The target is inorganic pyrophosphatase.

Target sequence: MAAYDAIIEIPKGSHNKYEVDHETGRVFLDRVLFTSFVYPTDYGFFENTLGLDGDPVDVLVLLEYPLFPGVGVSVRPVAVFNMTDDGGSDAKVIAVPAKDPRWAHIQDIDDIPESTRKEIEHFFEHYKDLEPGKWVKTEGWQNAAAAEQIVLDGIEKLKVEGH

Starting minibinder sequence: SERYAKTIKLAEEMIEILKQLPPDSTEEEIVAHLKEEVKKNPALAIYFAFLLEVNGANVEEMIKNVEANLEIMRQ

Backbone model:
Amino acid sequence: MAAYDAIIEIPKGSHNKYEVDHETGRVFLDRVLFTSFVYPTDYGFFENTLGLDGDPVDVLVLLEYPLFPGVGVSVRPVAVFNMTDDGGSDAKVIAVPAKDPRWAHIQDIDDIPESTRKEIEHFFEHYKDLEPGKWVKTEGWQNAAAAEQIVLDGIEKLKVEGH
Amino acid sequence: SERYAKTIKLAEEMIEILKQLPPDSTEEEIVAHLKEEVKKNPALAIYFAFLLEVNGANVEEMIKNVEANLEIMRQ
Repeated sequence: MAAYDAIIEIPKGSHNKYEVDHETGRVFLDRVLFTSFVYPTDYGFFENTLGLDGDPVDVLVLLEYPLFPGVGVSVRPVAVFNMTDDGGSDAKVIAVPAKDPRWAHIQDIDDIPESTRKEIEHFFEHYKDLEPGKWVKTEGWQNAAAAEQIVLDGIEKLKVEGH
Repeated sequence: SERYAKTIKLAEEMIEILKQLPPDSTEEEIVAHLKEEVKKNPALAIYFAFLLEVNGANVEEMIKNVEANLEIMRQ
């Protein structure tokens, strides 16, 4: 399984959506979530990708300690969680640090603890519940091969469309 | 590696600041110390806010969190 570069925007445990200014490298607070929920993993995007919605491909990174917003990490995809929301189809790739042998035991979806998968699913199903006009419908999980293909497709889409 | 040079320097400073706190410091004492250090270096503000948010006022866990970030940034 190849490794890909991810940039963390929202650390695990945060109510706060941070944003990195790509021109300056400065970190800003974008907004606070409407619910009492916190992000269940570090959350960000794969560098050099373009997803179907015109933004980079989203990633949830399993880490022992959360990273500062704007920190990059080399990761290996291990699953994908599919949903549809008010903006259309959405896929959340789950990944682990590629260079950390402490995560080598996580290779595919069945290696991710069931409690972790349920926490991720519950978070995305409900985190927009208090936002007017927003909704999420969860559509289940796919394996590591499907997750890597989403990243590869995002890389290719950017090459073709990202002039 | 070098792309994070400024943030690495801030992270090293954060560890020094956190290590100044006695092991029996109360939450009030920890927060007051961090606020005083932010007055000296305002760039620390968002990182200490992050550390308090995700770890609480737990000095050992905050230090471990910064060390984990240094490990990745130095790759």

All structures and binding outcomes described here come from computation, and none has been measured.

The starting design is the first parent sequence. What happens on swapping its Val54 to Gln and Lys64 to Glu, residues that rest against target Pro66 and Tyr65, respectively?

The mutant is predicted to be strongly deleterious. It has no reliable placement on the target, so its contacts cannot be read and neither swap can be singled out.

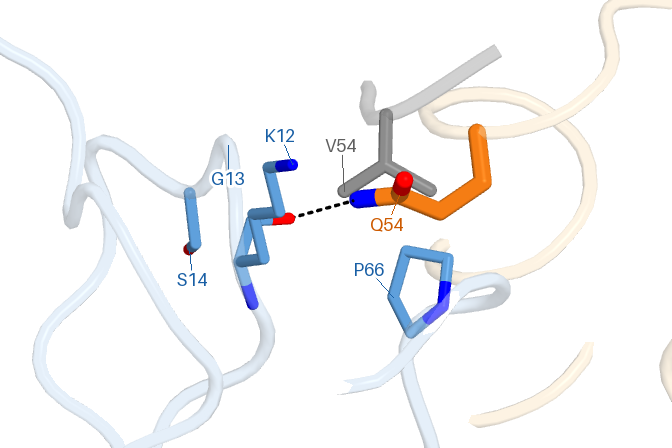
Binder Val54 to Gln near target Ser14 and Pro66, with the old side chain gray, the new one orange and target residues blue. Each close-up shows one of several predicted models, with close polar atoms joined by dashes; the description keeps to bonds found in a majority of the models.

Binder Phe50 contacts target Pro11, Pro66, Leu67 and Phe68, while Glu53 hydrogen-bonds to target Ser14, Asn16, Tyr18 and the His15 backbone. How does Phe50 to Tyr with Glu53 to Ile fare?

It comes out behind in the prediction. Tyr50 gains a hydrogen bond to the target's Pro66 backbone but leaves Leu67, and Ile53 finds no stable partner. The lost polar network is a plausible cost, although Tyr50 may contribute.

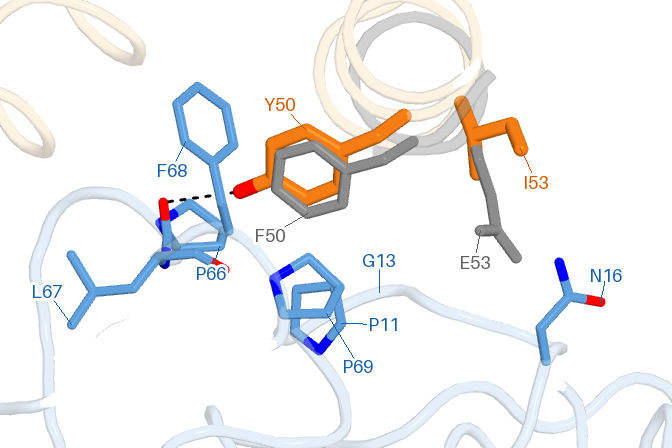
Binder Phe50 to Tyr and Glu53 to Ile, with target Pro11, Asn16, Pro66 and Phe68.

Binder Asn65 lies against target Tyr65 and hydrogen-bonds to the Pro66 backbone, and Ile72 touches target Leu67 and Val73. What follows from Asn65 to Val plus Ile72 to Leu?

The pair is expected to reduce affinity sharply, and no dependable binding arrangement emerges. Valine's side chain cannot hydrogen-bond, which may matter, but the reshaped residue 72 could also be responsible.

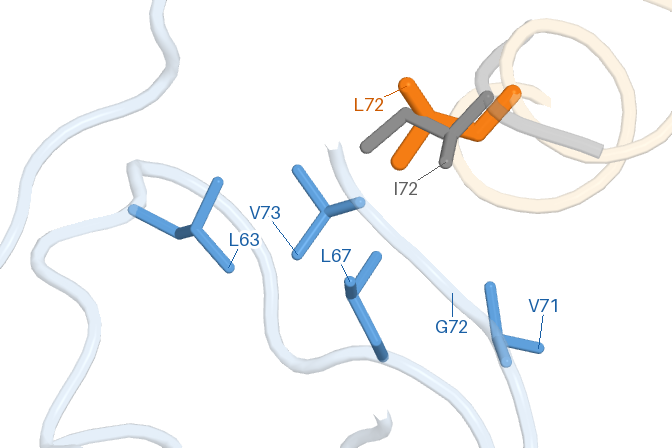
Binder Ile72 to Leu beside target Leu67 and Val73.

What does binder Lys64 to Glu do alone, given that the lysine leans on target Tyr65?

This swap is expected to hurt. Glu64 still touches target Tyr65 and even adds a hydrogen bond to it, so the contacts do not explain the setback.

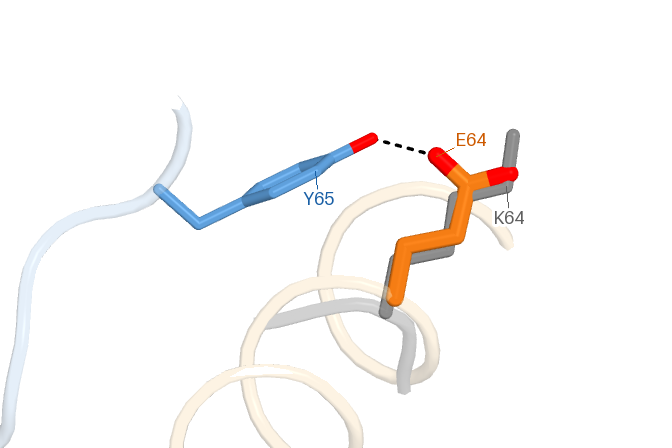
Binder Lys64 to Glu next to target Tyr65.

Binder Asn69, in helix 4, hydrogen-bonds to the backbone of target Pro66 and Phe68 and nestles against Leu67 and Phe68. What is the effect of Asn69 to Asp?

It is predicted to be deleterious. Asp69 keeps the bond to target Phe68 but loses the one to Pro66. The likely reason is that an amide can donate a hydrogen bond to a backbone carbonyl, whereas a carboxylate only accepts.

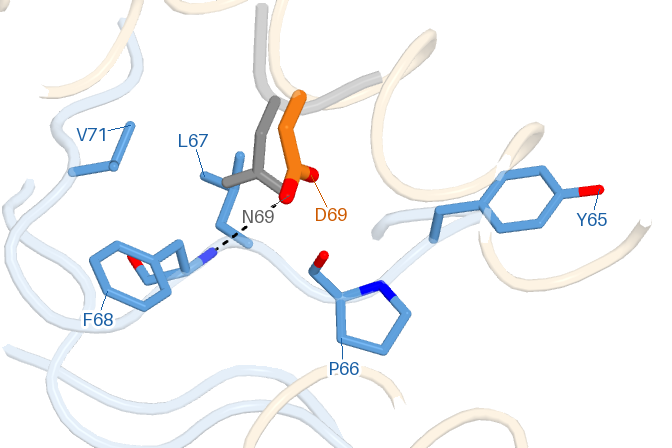
Binder Asn69 to Asp against target Pro66, Leu67 and Phe68.

Binder Asn65 and Ala68 both touch target Tyr65, and Asn65 also bonds to the target's Pro66 backbone. Where do Asn65 to Thr and Ala68 to Ile leave the design?

It falls far behind in the prediction, with no trustworthy structure for the complex. Threonine may not reach the backbone, or isoleucine may crowd target Tyr65.

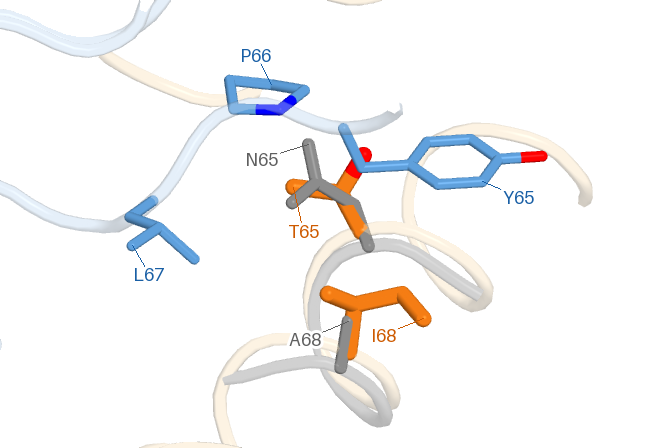
Binder Asn65 to Thr and Ala68 to Ile, with target Tyr65, Pro66 and Leu67.

In helix 3, the ring of binder Phe50 sits among target Pro11, Pro66, Leu67 and Phe68. How does Phe50 to Val compare?

The swap is expected to enhance affinity, and this mutant becomes the parent sequence. Val50 keeps target Pro11 and Phe68 and trades Pro66 and Leu67 for Tyr18 and Pro69. Binder Leu51 now reaches target Phe68, and binder Val54 reaches target Pro11. A compact hydrophobic side chain probably lets the helix settle so that its neighbours share the packing.

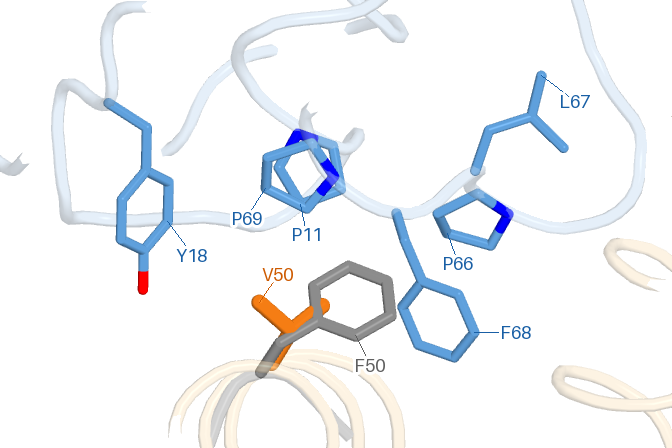
Binder Phe50 to Val among target Pro11, Tyr18, Phe68 and Pro69.

Binder Val50 now meets target Pro11, Tyr18, Phe68 and Pro69, while binder Val66 only grazes Phe68. What about Val50 to Met with Val66 to Pro?

Together they are expected to hurt badly, and the mutant cannot be placed with confidence. Proline may disrupt helix 4, and the longer methionine may undo valine's close fit.

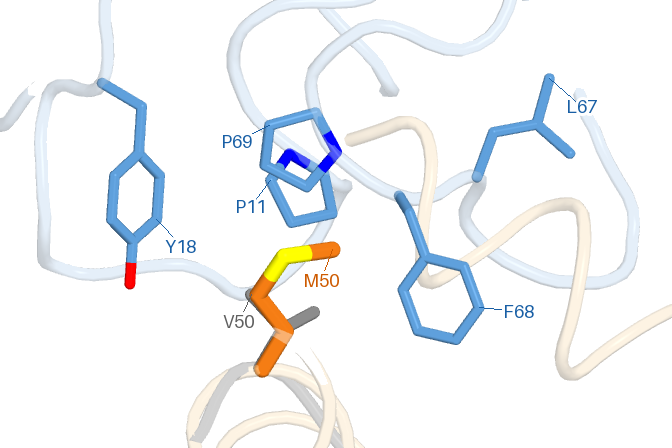
Binder Val50 to Met near target Pro11, Tyr18 and Phe68, with the mutant overlaid on the parent's pose.

Binder Glu61 hydrogen-bonds to target Tyr65, and Asn65 to the target's Pro66 backbone. What comes of Glu61 to Val and Asn65 to Leu?

The combination is predicted to be highly deleterious. Val61 makes no lasting contact, and Leu65 touches target Tyr65 and Pro66 without the backbone bond. Hydrophobic contact seems a poor substitute for the polar links, though the two swaps cannot be weighed separately.

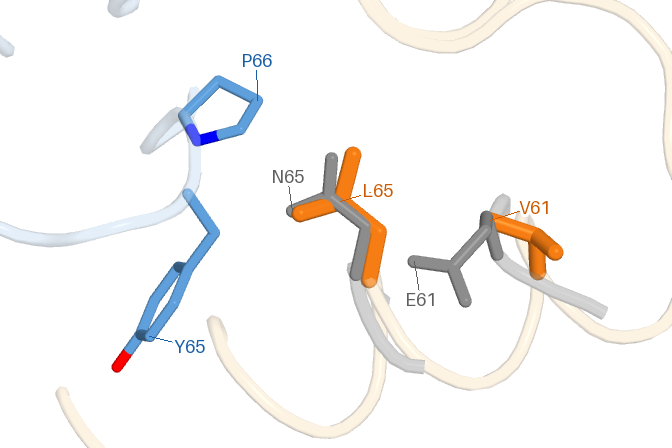
Binder Asn65 to Leu and Glu61 to Val beside target Tyr65 and Pro66.

Binder Leu51 presses against target Phe68. Does Leu51 to Gln help or hurt?

It is expected to hurt a great deal. Gln51 only brushes target Phe68, and binder Val50 loses that ring too, although binder Val66 and Met73 gain contact with it. A polar amide probably covers the aromatic surface less well than leucine does.

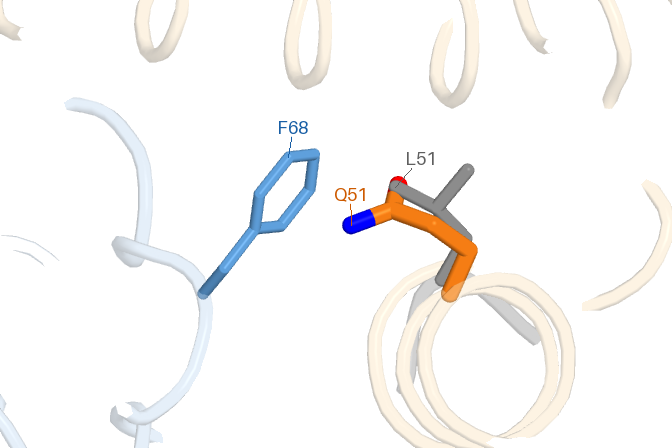
Binder Leu51 to Gln at target Phe68.

With binder Leu51 on target Phe68 and Glu61 bonded to target Tyr65, how does Leu51 to Phe plus Glu61 to Asp turn out?

This mutant comes out far behind in the prediction. Phe51 still meets target Phe68, but Asp61 has no steady partner. Binder Val50 also loses target Phe68, and Asn65 loses its backbone bond. The larger ring may displace its neighbours, and the shorter acid may fall out of reach.

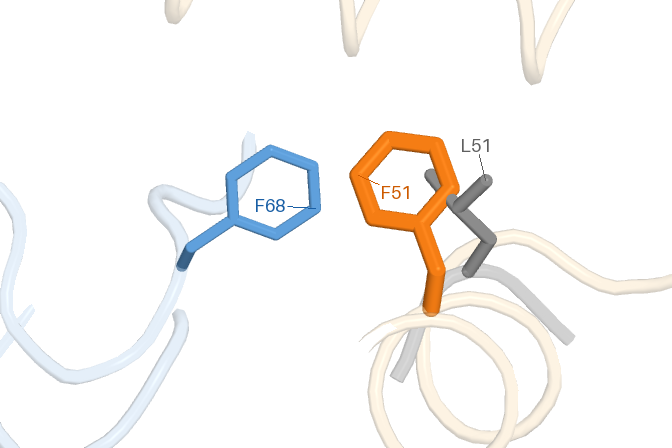
Binder Leu51 to Phe at target Phe68.

Binder Asn65 and Asn69 both hydrogen-bond to the target backbone at Pro66, and Asn69 does so at Phe68 as well. What results from Asn65 to Ser and Asn69 to Ala?

They are expected to reduce affinity greatly. Ser65 keeps its backbone bond but leaves target Tyr65, while Ala69 touches target Phe68 and Val71 with no hydrogen bonds. Binder Val50 and Leu51 both lose target Phe68, suggesting that the asparagine pair helps position this loop for helix 3.

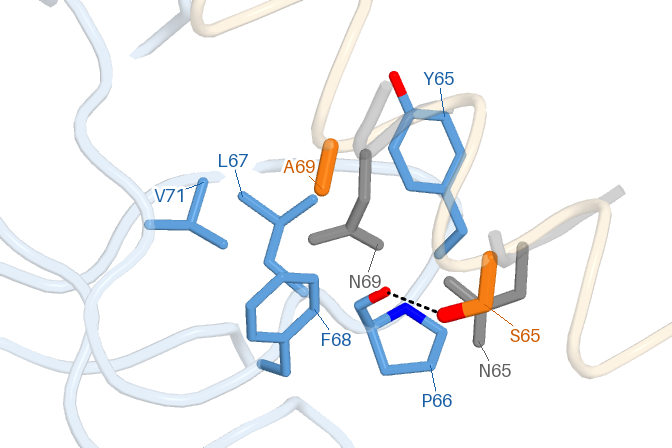
Binder Asn69 to Ala and Asn65 to Ser, with target Tyr65, Pro66, Phe68 and Val71.

Binder Glu53 hydrogen-bonds to target Ser14, Asn16 and the His15 backbone. What does Glu53 to Phe do?

It is predicted to be severely deleterious. Phe53 holds no consistent contact, and binder Val50 and Val54 lose target Tyr18 and Pro11, respectively. As with the earlier isoleucine, a hydrophobic side chain appears to offer this polar patch nothing.

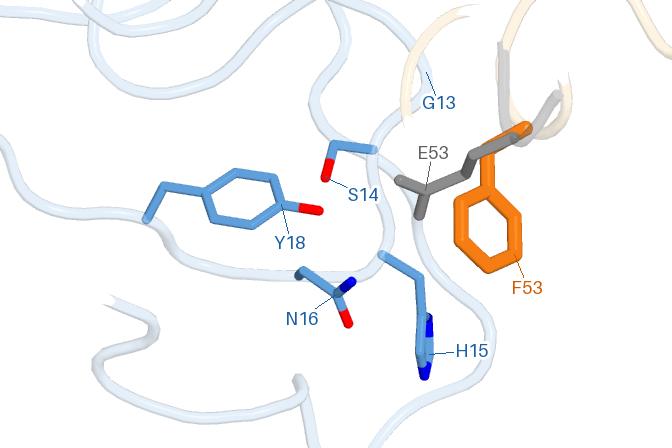
Binder Glu53 to Phe near target Ser14, His15, Asn16 and Tyr18.

Binder Met14 extends from helix 1 to touch target Phe68. How does the design respond to Met14 to Asp?

The swap is expected to reduce affinity steeply. Asp14 scarcely reaches the ring. A short, charged side chain probably both removes packing and sits poorly in hydrophobic surroundings.

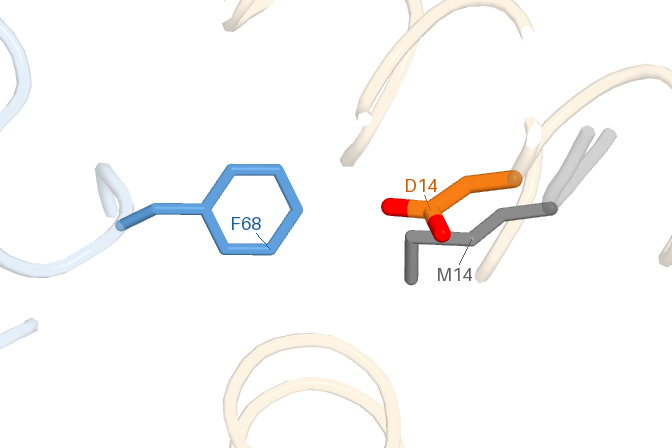
Binder Met14 to Asp near target Phe68.

Binder Ile46 rests on target Tyr18, and binder Tyr47 on target Phe68. What happens with Ile46 to Glu and Tyr47 to Leu?

The pair is predicted to be beneficial, and both swaps join Val50 in the parent sequence. Leu47 maintains contact with target Phe68, Glu46 has no stable target partner, and binder Val50 loses target Pro11. These contacts do not account for the gain, and neither swap can be credited alone.

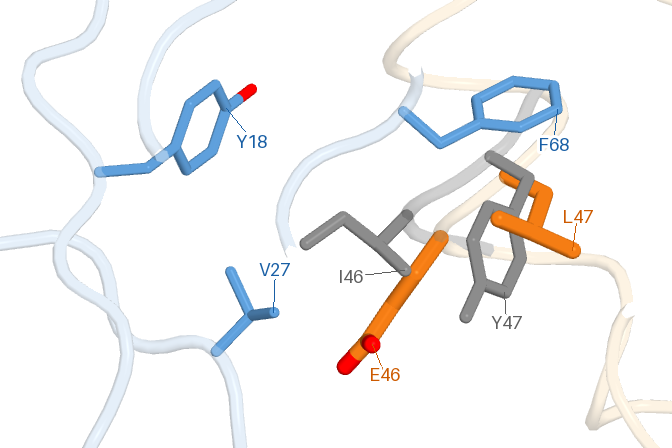
Binder Tyr47 to Leu and Ile46 to Glu, with target Tyr18, Val27 and Phe68.

Binder Val54 contacts target Pro11 and Pro66, and Ile72 contacts target Leu67 and Val73. How do Val54 to Leu and Ile72 to Met fare?

The mutant lands far behind in the prediction. Met72 keeps the same partners and Leu54 adds target Gly13 and Ser14, but binder Val50 loses target Phe68. Extra bulk at 54 may prop helix 3 away, which would also fit the earlier glutamine, though neither was tested alone.

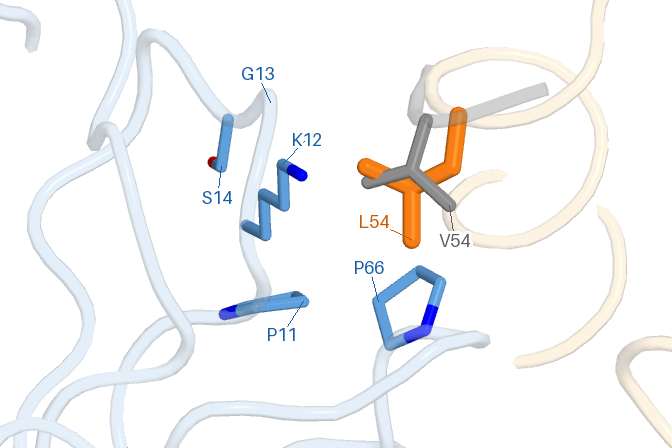
Binder Val54 to Leu among target Pro11, Gly13, Ser14 and Pro66.

Binder Arg3, in a loop near the N-terminus, forms a salt bridge with target Glu47. What is the effect of Arg3 to Tyr?

It is expected to hurt. Tyr3 merely skims target Gly70, and the loss of the charge pair is the likely cause.

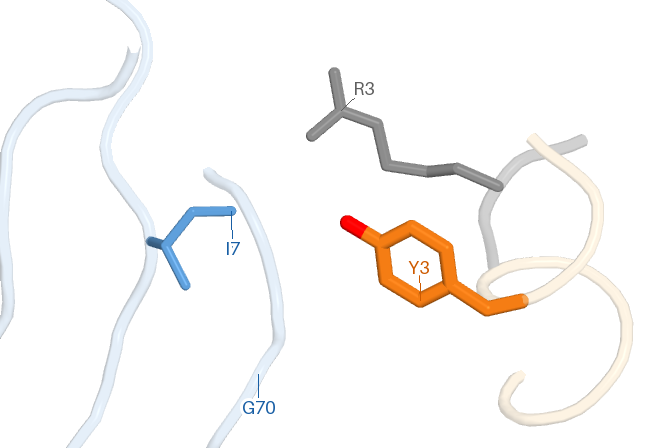
Binder Arg3 to Tyr near target Ile7 and Gly70, with the old binder overlaid on the new pose.

Binder Asn69 still hydrogen-bonds to the backbone of target Pro66 and Phe68. What follows from Asn69 to Arg?

This swap is predicted to be strongly deleterious, leaving no convincing bound arrangement. Arginine can donate hydrogen bonds, but it is probably too long for the site and, like aspartate and alanine, cannot reproduce the amide's paired donor and acceptor.

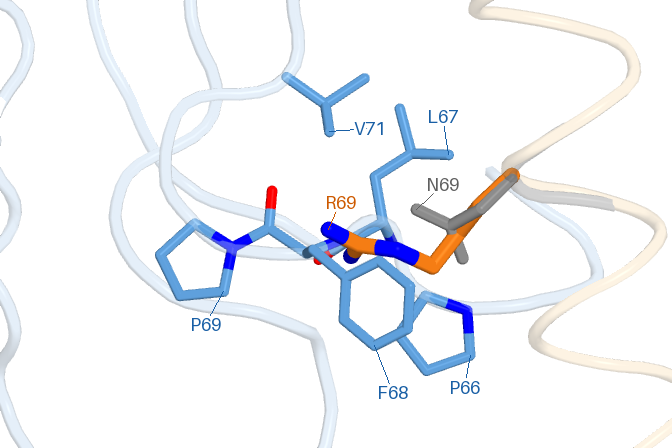
Binder Asn69 to Arg near target Pro66, Leu67 and Phe68, with the mutant overlaid on the parent's pose.

Binder Glu53 now bonds to target Ser14 and Asn16 and to the backbone of His15 and Asn16. How does Glu53 to Asp compare?

It comes out behind in the prediction. Asp53 hydrogen-bonds to target Ser14, Asn16 and Tyr18 but makes neither backbone bond. Because the charge is unchanged, glutamate's extra reach seems to be what matters.

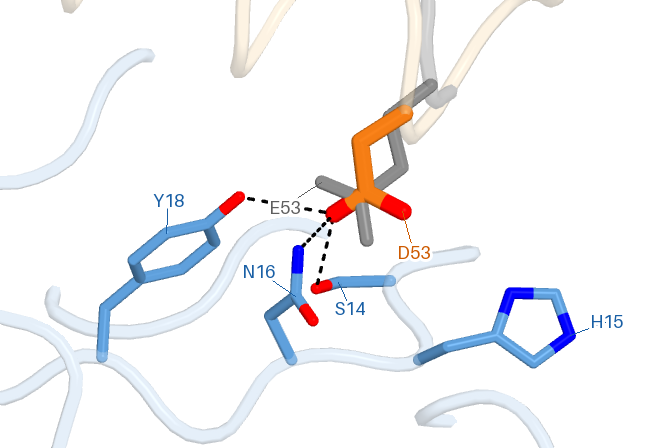
Binder Glu53 to Asp beside target Ser14, His15, Asn16 and Tyr18.

The best design overall carries Ile46 to Glu, Tyr47 to Leu and Phe50 to Val. It comes out far ahead of the start in the prediction, with a confidently modelled interface.

Final sequence: SERYAKTIKLAEEMIEILKQLPPDSTEEEIVAHLKEEVKKNPALAELFAVLLEVNGANVEEMIKNVEANLEIMRQ

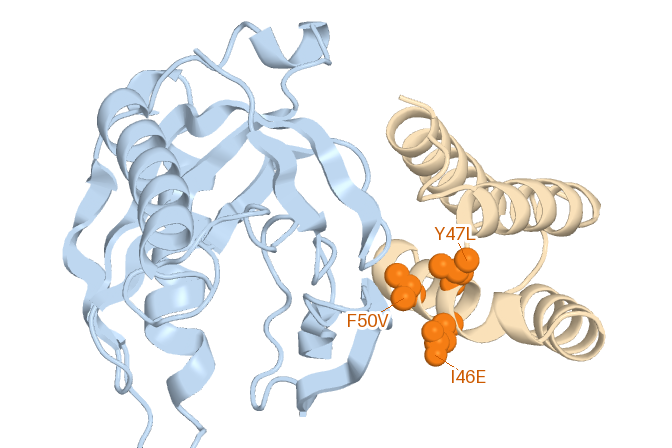
The whole final complex, with the target pale blue, the binder pale orange and side chains that differ from the start as orange spheres.

The predictions favor a binder that surrounds target Phe68 with hydrophobic side chains of modest size, here Met14, Leu47, Val50 and Leu51. Valine does better than phenylalanine at 50, while the support for Leu47 comes only together with Glu46. Binder Val54 covers target Pro11 and Pro66, and Ile72 covers target Leu67 and Val73, though both were varied only in double mutants.

They also favor polar groups that reach the target backbone. That means glutamate at binder position 53 for target Ser14 to Asn16, asparagine at 69 for target Pro66 and Phe68, and probably asparagine at 65, which was never swapped alone. At the edges, binder Arg3 is preferred to tyrosine opposite target Glu47, and Lys64 to glutamate beside target Tyr65.

The predictions argue against placing polar or charged residues at binder positions 14 and 51, shortening residue 53 or making it hydrophobic, and replacing the amide at 69. With less certainty, they also disfavor added bulk at 54 and a proline within helix 4.